# Reshaping a nanobody against a DUF1811 family protein

Our target is a DUF1811 family protein from Salibacterium salarium: MKKKYSEMTEHELWEEIAYLNEKSKKAEQLGMVSEFAVYEQKRVMAEAYMLNPDDFMAGQRYSIKQEAGTFFVKYYNGIFAWGFREQSDKLEALPISLLETIRPSSI

Our starting binder is a nanobody: QVQLVESGGGLVQPGRSLRLSCAASGYISSDTFMAWYRQAPGKQRELVASIFDGGFALYADSVKGRFTISRDNGKNTVYLQMNSLKPEDTAVYYCNVDDDDYWGQGTQVTVSS

In silico complex, binder last:
């Protein structure tokens, strides 16, 4: 069985992220759209396990990396923030690695 | 070791809906992706949607807004809700557990008048 990301050390996670970045770059260069998307999705999850959920706050709104809009967090479950995208009533989960603090000076 | 069983395929008219299910038996890591792929005759297999346990879904551009992947926490089952079906959605749909490269036998979806 493959080792769970949740059970990897920081060093093992860094090695996994480096591997996924290499595979993602190669998939993109070869036009392998499905593979590229999967490697990027895995990288986002591996990066989430590098972070501490305690550094994030429920009831806060965050920017979402590499896309427009914000995400309002209702609660956290492990490395997942559960909440709502702008103008949505659908509860969904995002890994905390996709959340960024909204910078007031940029407004 | 994981065994995957797809179900829910069939013949439908354009504009109709189908819901695919994939039940997994055996152990699946909680840090894994379950996905739907499809393959039409003479074409390469392509990703349709994937989802991590706990959430976070990815969709191919050709199905965004029409298909929804979901995963039942507490059951090793992934679903694909397919709305507004088109003839170009005709394919064999396969369930996959990405971490261990396990595949199901596939379920045929045919969208035709």
């Amino acid at each position: 069985m493959k080792k769970k990301y949740s059970e990897m050390t920081e060093h093992e996670l860094w090695e996994e992220i480096a591997y996924l970045n290499e595979k993602s770059k190669k998939a993109e260069q070869l036009g392998m759209v499905s593979e590229f998307a999967v490697y990027e999705q895995k990288r986002v999850m591996a990066e989430a396990y590098m972070l501490n959920p305690d550094d994030f706050m429920a009831g806060q709104r965050y920017s979402i990396k590499q896309e427009a809009g914000t995400f309002f967090v209702k609660y956290y479950n492990g490395i997942f923030a559960w909440g709502f995208r702008e103008q949505s009533d659908k509860l969904e989960a995002l890994p905390i690695s996709l959340l960024e603090t909204i910078r007031p000076s940029s407004i | 070791q994981v065994q995957l069983v797809e179900s829910g395929g069939g013949l439908v008219q354009p504009g109709r809906s189908l819901r695919l299910s994939c039940a997994a038996s055996g152990y699946i890591s909680s840090d894994t992706f379950m996905a739907w792929y499809r393959q039409a005759p003479g074409k390469q297999r392509e990703l349709v949607a994937s989802i991590f346990d706990g959430g976070f879904a990815l969709y191919a551009d050709s199905v965004k807004g029409r298909f929804t992947i979901s995963r039942d926490n507490g059951k090793n089952t992934v679903y694909l809700q397919m709305n507004s079906l088109k003839p170009e959605d005709t394919a064999v749909y396969y369930c996959n557990v990405d971490d261990d490269d396990y595949w199901g036998q596939g379920t045929q979806v045919t969208v035709s008048s």

The site on the target comprises a helical face from Ser34 to Tyr49, the N-terminal residues Met1 to Ser6, and a largely hydrophobic patch including Phe80, Pro95 and Leu98. Numbering is sequential along each chain, without an antibody scheme. Every structure and binding effect I describe is computed rather than measured.

## 1. Leu58→Val

We begin in the binder's CDR2, where Leu58 rests against target Ala37 and Gln41. Should it become valine, recognition of the target is predicted to improve. Val58 touches only Gln41, while binder Phe52 gains target Tyr49. The shorter side chain may let the loop settle better. This becomes the current lead.

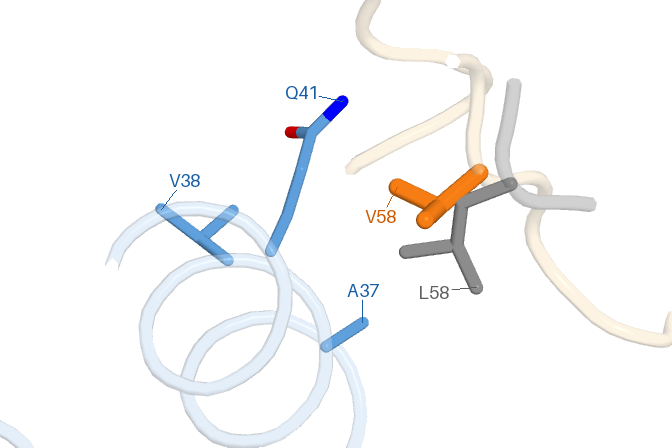
Leu58→Val beside target Ala37, Val38 and Gln41, with the old side chain gray, the new one orange and target residues blue. In every panel, a dashed line is a polar contact in that particular model; the discussion ignores those that don't recur across predictions.

## 2. Ser50→Ala and Ile51→Ala

Ser50 hydrogen-bonds to target Gln41, which Ile51 only grazes. Our model suggests that the two alanines severely hinder recognition. The bonds from position 50 vanish, the binder shifts, and its Phe33 loses target Gln41 and Met45. Losing the serine hydroxyl is a plausible cause, though Ile51 may also support the loop. We keep the current lead.

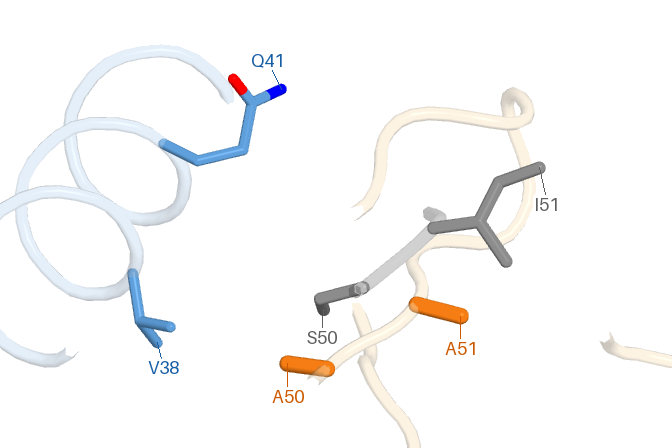
Ser50→Ala and Ile51→Ala, with target Val38 and Gln41.

## 3. Ser29→Trp and Asp31→Glu

In CDR1, both old residues touch target Lys4, and Asp31 hydrogen-bonds to target Ser6. This pair of mutations is expected to raise affinity. Trp29 finds no lasting partner, but Glu31 adds hydrogen bonds to the target backbone at Tyr5 and Ser6, and binder Ser30 bonds to Lys4. Glutamate's longer reach may help, although the two effects cannot be separated. Both carry forward.

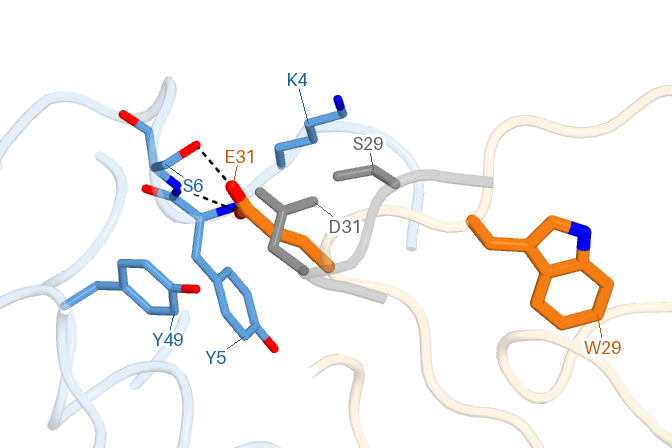
Ser29→Trp and Asp31→Glu, with target Lys4, Tyr5, Ser6 and Tyr49.

## 4. Phe56→Trp and Ala57→Tyr

Phe56 lies against target Gln41, Val44, Met45, Pro95 and Leu98, while Ala57 skims Gln41. On the prediction, I'd call this pair a heavy loser for binding. Trp56 keeps those neighbours and Tyr57 holds none, but the backbone hydrogen bonds linking binder positions 50 and 56 to Gln41 disappear. The combined bulk may displace the loop. Neither mutation stays.

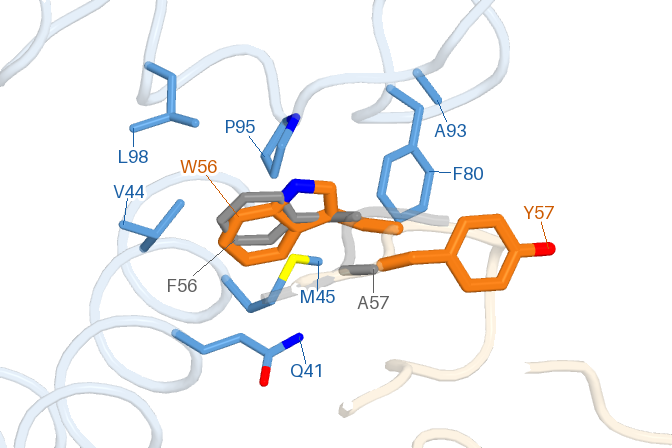
Phe56→Trp and Ala57→Tyr, with target Gln41, Val44, Met45, Pro95 and Leu98.

## 5. Phe52→His and Phe56→Asn

Phe52 contacts target Met45, Tyr49 and Phe80, and Phe56 covers the neighbouring patch. Replacing both greatly weakens predicted binding. The model cannot place the nanobody reliably, so we have no new contacts to read. Presumably these more polar side chains cover the greasy surface poorly. The current lead stands.

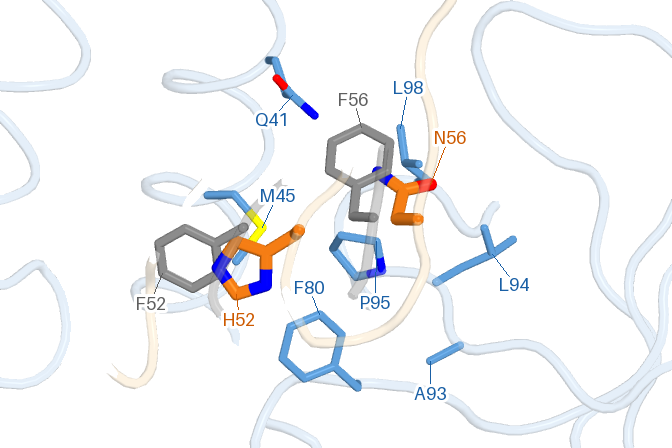
Phe52→His and Phe56→Asn, with target Gln41, Met45, Phe80, Pro95 and Leu98.

## 6. Phe33→Tyr and Gly54→Ser

Phe33 sits against target Gln41, Lys42 and Met45; Gly54 brushes target Phe80, Trp82 and Ala93. These mutations badly compromise computed affinity. Again, no trustworthy arrangement emerges. Each adds a hydroxyl where space may be short, but we cannot apportion blame, and we drop both.

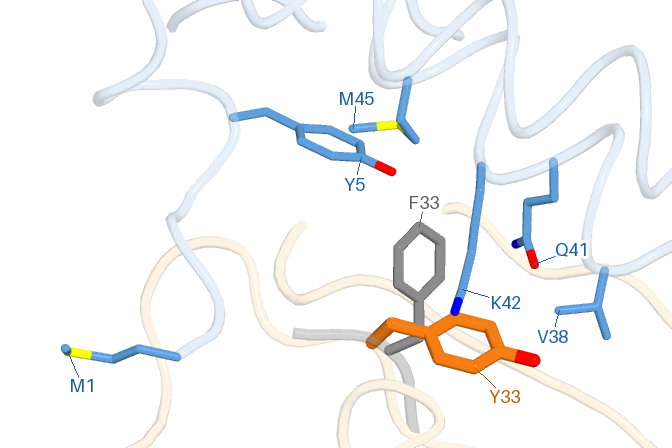
Phe33→Tyr, with target Tyr5, Val38, Gln41, Lys42 and Met45.

## 7. Asp99→Gly

Over in CDR3, Asp99 forms a salt bridge with target Lys42. Should it become glycine, modelled recognition continues essentially unaltered. Gly99 holds no contact, so the bridge seems dispensable, perhaps because water competes for those charges. The current lead retains Asp99.

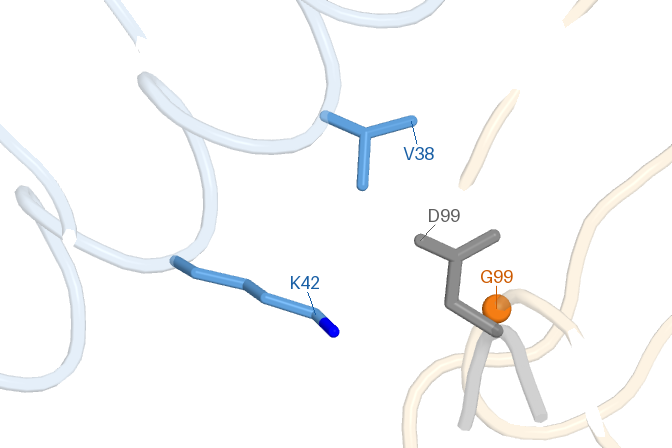
Asp99→Gly, with target Val38 and Lys42.

## 8. Phe33→Tyr and Phe56→Leu

Both phenylalanines touch target Gln41 and Met45, and Phe56 extends to target Leu98. Our model suggests that this combination strongly hinders recognition. Tyr33 loses Met45, and Leu56 falls short of Leu98. Thinner hydrophobic coverage is the likely cost, and we keep neither.

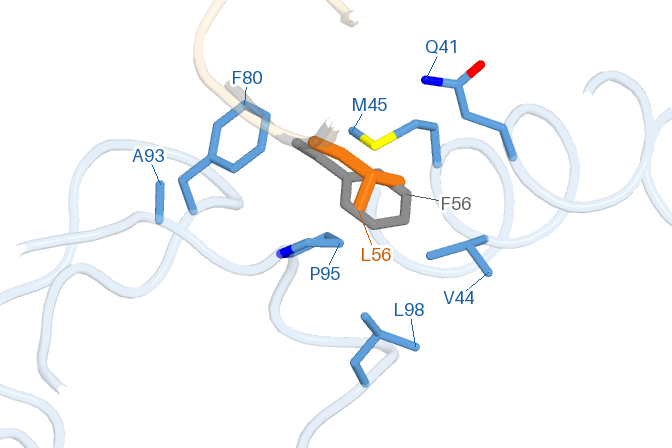
Phe56→Leu, with target Gln41, Val44, Met45, Pro95 and Leu98.

## 9. Phe33→Leu and Phe52→Leu

These rings share target Met45, with Phe52 also reaching target Tyr49 and Phe80. Two leucines here are expected to lower affinity sharply. Leu33 retains only target Lys42, and Leu52 meets target Gln41 and Met45 but neither aromatic partner. Hydrophobicity alone seems insufficient without a ring's breadth. The current lead is unchanged.

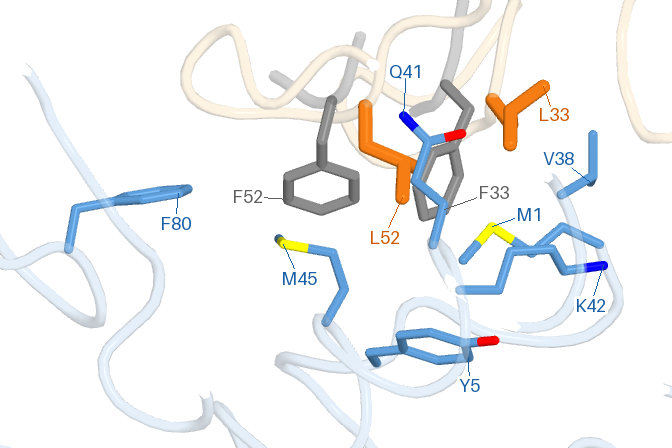
Phe33→Leu and Phe52→Leu, with target Gln41, Lys42, Met45 and Phe80.

## 10. Ser30→Ile and Gly54→Ser

Ser30 hydrogen-bonds to target Lys4, and Gly54 lies lightly against the target's strands. I'd call this pair a big predicted loser. Ile30 cannot make that side-chain bond, and Ser54 presses on target Phe80 while binder Phe52 loses target Tyr49. Both designs with Ser54 fare poorly, hinting that the turn needs glycine, though neither isolates it. We discard both mutations.

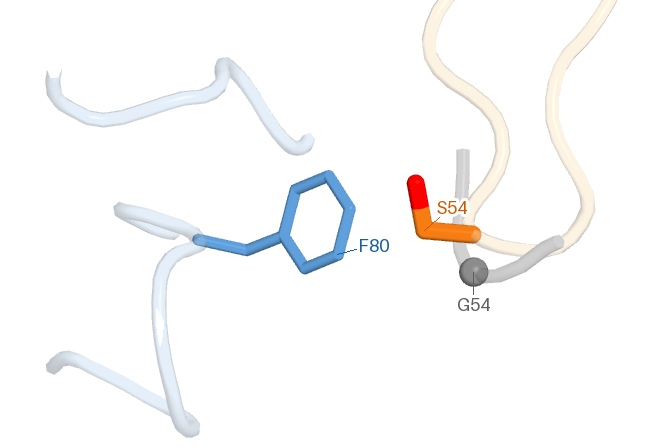
Gly54→Ser, with target Phe80.

## 11. Val58→His

Val58 touches target Gln41. Histidine here weakens modelled binding. It regains target Ala37, but the binder loses contacts from Leu47 to Val38 and from Phe52 to Tyr49, plus Ser50's backbone bond to Gln41. As with leucine, a larger residue seems to disturb the fit nearby. Valine stays.

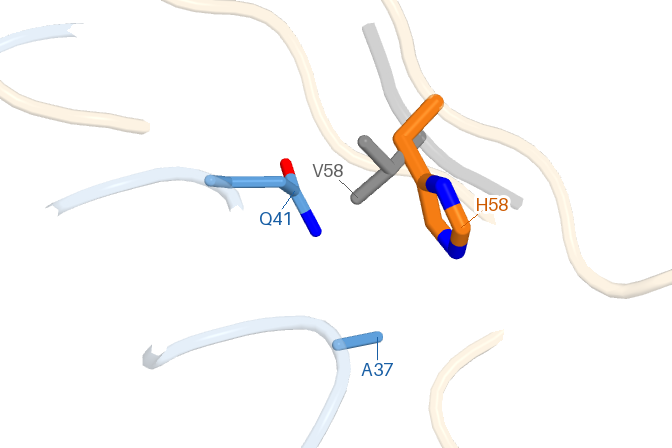
Val58→His, with target Ala37 and Gln41.

## 12. Asp98→Val

In the current lead, Asp98 only grazes target Lys42. The Asp98→Val mutation spares predicted affinity, with no real gain. Valine merely brushes target Val38 and Lys42, suggesting that little depends on this charge. We stay with aspartate.

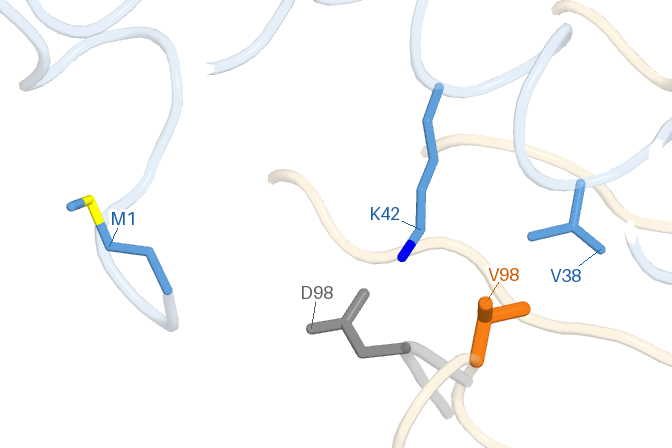
Asp98→Val, with target Met1, Val38 and Lys42.

## 13. Gly55→Ala and Phe56→Trp

Gly55 skims target Phe80, and Phe56 occupies the patch around target Met45 and Pro95. Should both be mutated, recognition is predicted to improve. Ala55 settles against Phe80, while Trp56 adds target Leu94 and preserves the backbone bond to Gln41. In CDR1, Trp29 gains target Lys3 and Lys4 and Phe33 gains target Tyr5, although Ser30 and Glu31 give up hydrogen bonds.

Fuller hydrophobic packing probably explains the gain. Compared with step 4, it suggests that Tyr57 was the trouble there, or that tryptophan needs Ala55. This is now the current lead.

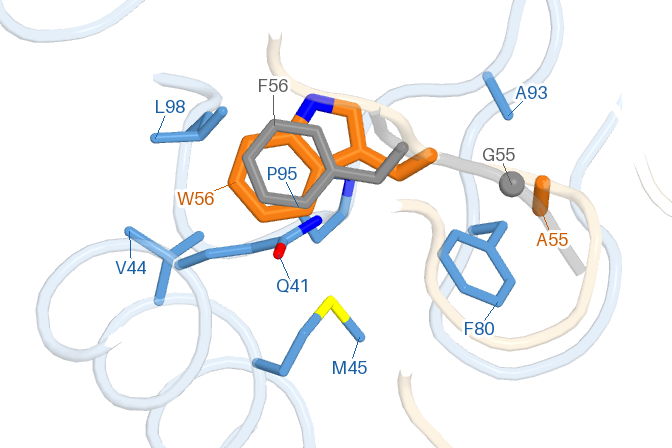
Gly55→Ala and Phe56→Trp, with target Gln41, Val44, Met45, Phe80, Pro95 and Leu98.

## 14. Ile51→Leu and Ala55→Gly

Ile51 hardly meets target Gln41, while Ala55 leans on target Phe80. Our model suggests that these mutations greatly hinder recognition. Leu51 stays marginal, Gly55 and binder Asp53 both lose their hold on Phe80, and binder Asp98 loses a salt bridge to target Lys42. The missing methyl may matter, but so may isoleucine's shape. Neither mutation is kept.

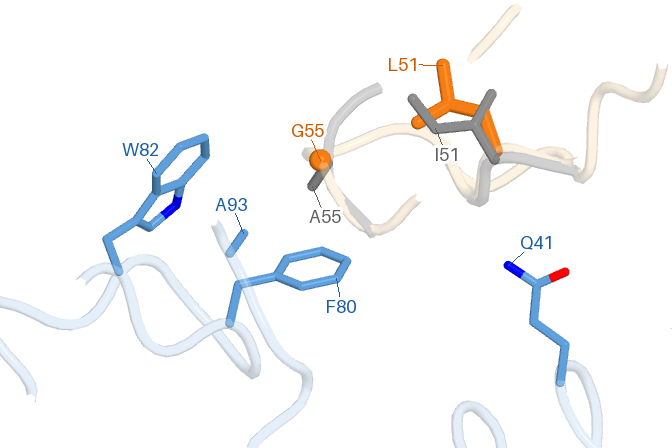
Ile51→Leu and Ala55→Gly, with target Gln41, Phe80, Trp82 and Ala93.

## 15. Phe33→Leu and Asp53→Glu

Phe33 now spans target Tyr5, Gln41, Lys42 and Met45, and Asp53 touches target Phe80. This pair is expected to lower affinity. Leu33 keeps only Gln41. Glu53 adds a hydrogen bond to target Tyr49, but binder Phe52 loses Tyr49 and Phe80. New polar contacts apparently fail to repay the lost packing, so the current lead holds.

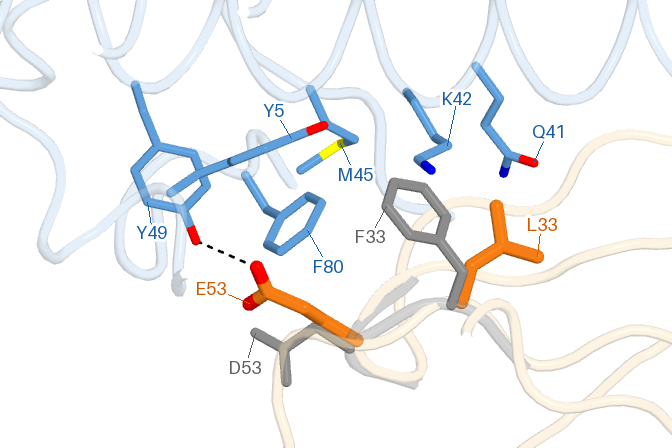
Phe33→Leu and Asp53→Glu, with target Tyr5, Gln41, Lys42, Met45, Tyr49 and Phe80.

## 16. Tyr27→Asn

Tyr27, in CDR1, has no persistent partner on the target. I'd call asparagine here neutral for predicted binding. It also stays out of contact, which probably explains the indifference. We keep tyrosine.

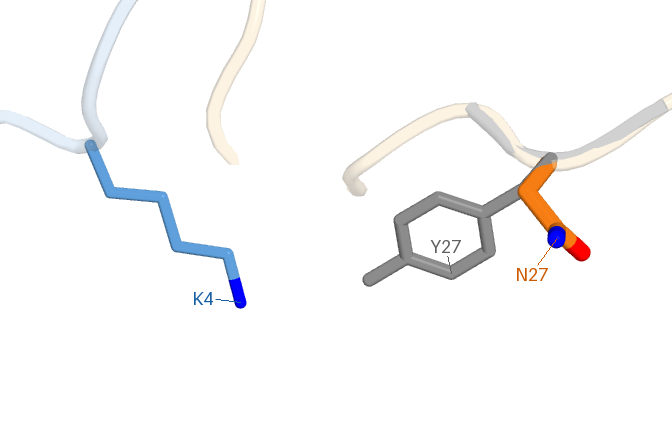
Tyr27→Asn, with target Lys4.

## 17. Tyr27→Asp

Now the same unengaged tyrosine gives way to a negative charge. This has no appreciable effect on computed binding. Asp27 forms no lasting contact, even with the target's lysine-rich N-terminus, and we again keep tyrosine.

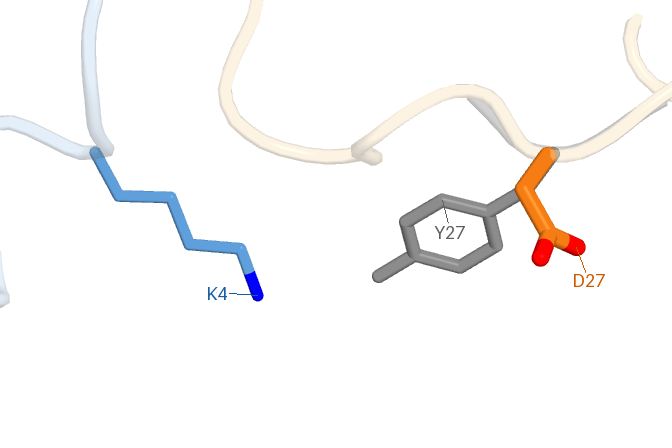
Tyr27→Asp, with target Lys4.

## What this target wants

The best design overall comes from step 13: QVQLVESGGGLVQPGRSLRLSCAASGYIWSETFMAWYRQAPGKQRELVASIFDGAWAVYADSVKGRFTISRDNGKNTVYLQMNSLKPEDTAVYYCNVDDDDYWGQGTQVTVSS

It carries Ser29→Trp, Asp31→Glu, Gly55→Ala, Phe56→Trp and Leu58→Val. Its predicted binding is far better than the starting nanobody's, and the model is confident about the interface.

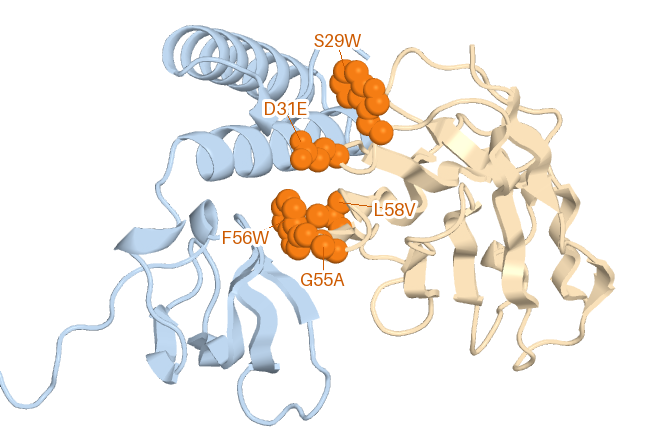
The final complex, with the target pale blue, the binder pale orange and side chains that differ from the start as orange spheres.

The predictions favor an aromatic core around target Met45: phenylalanine at binder positions 33 and 52, and tryptophan at 56, paired with Ala55 against target Phe80. They favor keeping target Gln41 hydrogen-bonded to binder Ser50 and the backbone at 56, with a compact valine at 58. At the target's N-terminus, they favor binder Trp29 along the lysines together with Glu31 bonding to Ser6.

The predictions disfavor smaller or more polar residues in that core, histidine at 58, and designs that disturb binder Ile51, Gly54 or Ala57. Most of those warnings come from paired mutations, so individual blame remains uncertain. Binder positions 27, 98 and 99 tolerate the substitutions tried, even though the two aspartates form salt bridges with target Lys42 in the final model.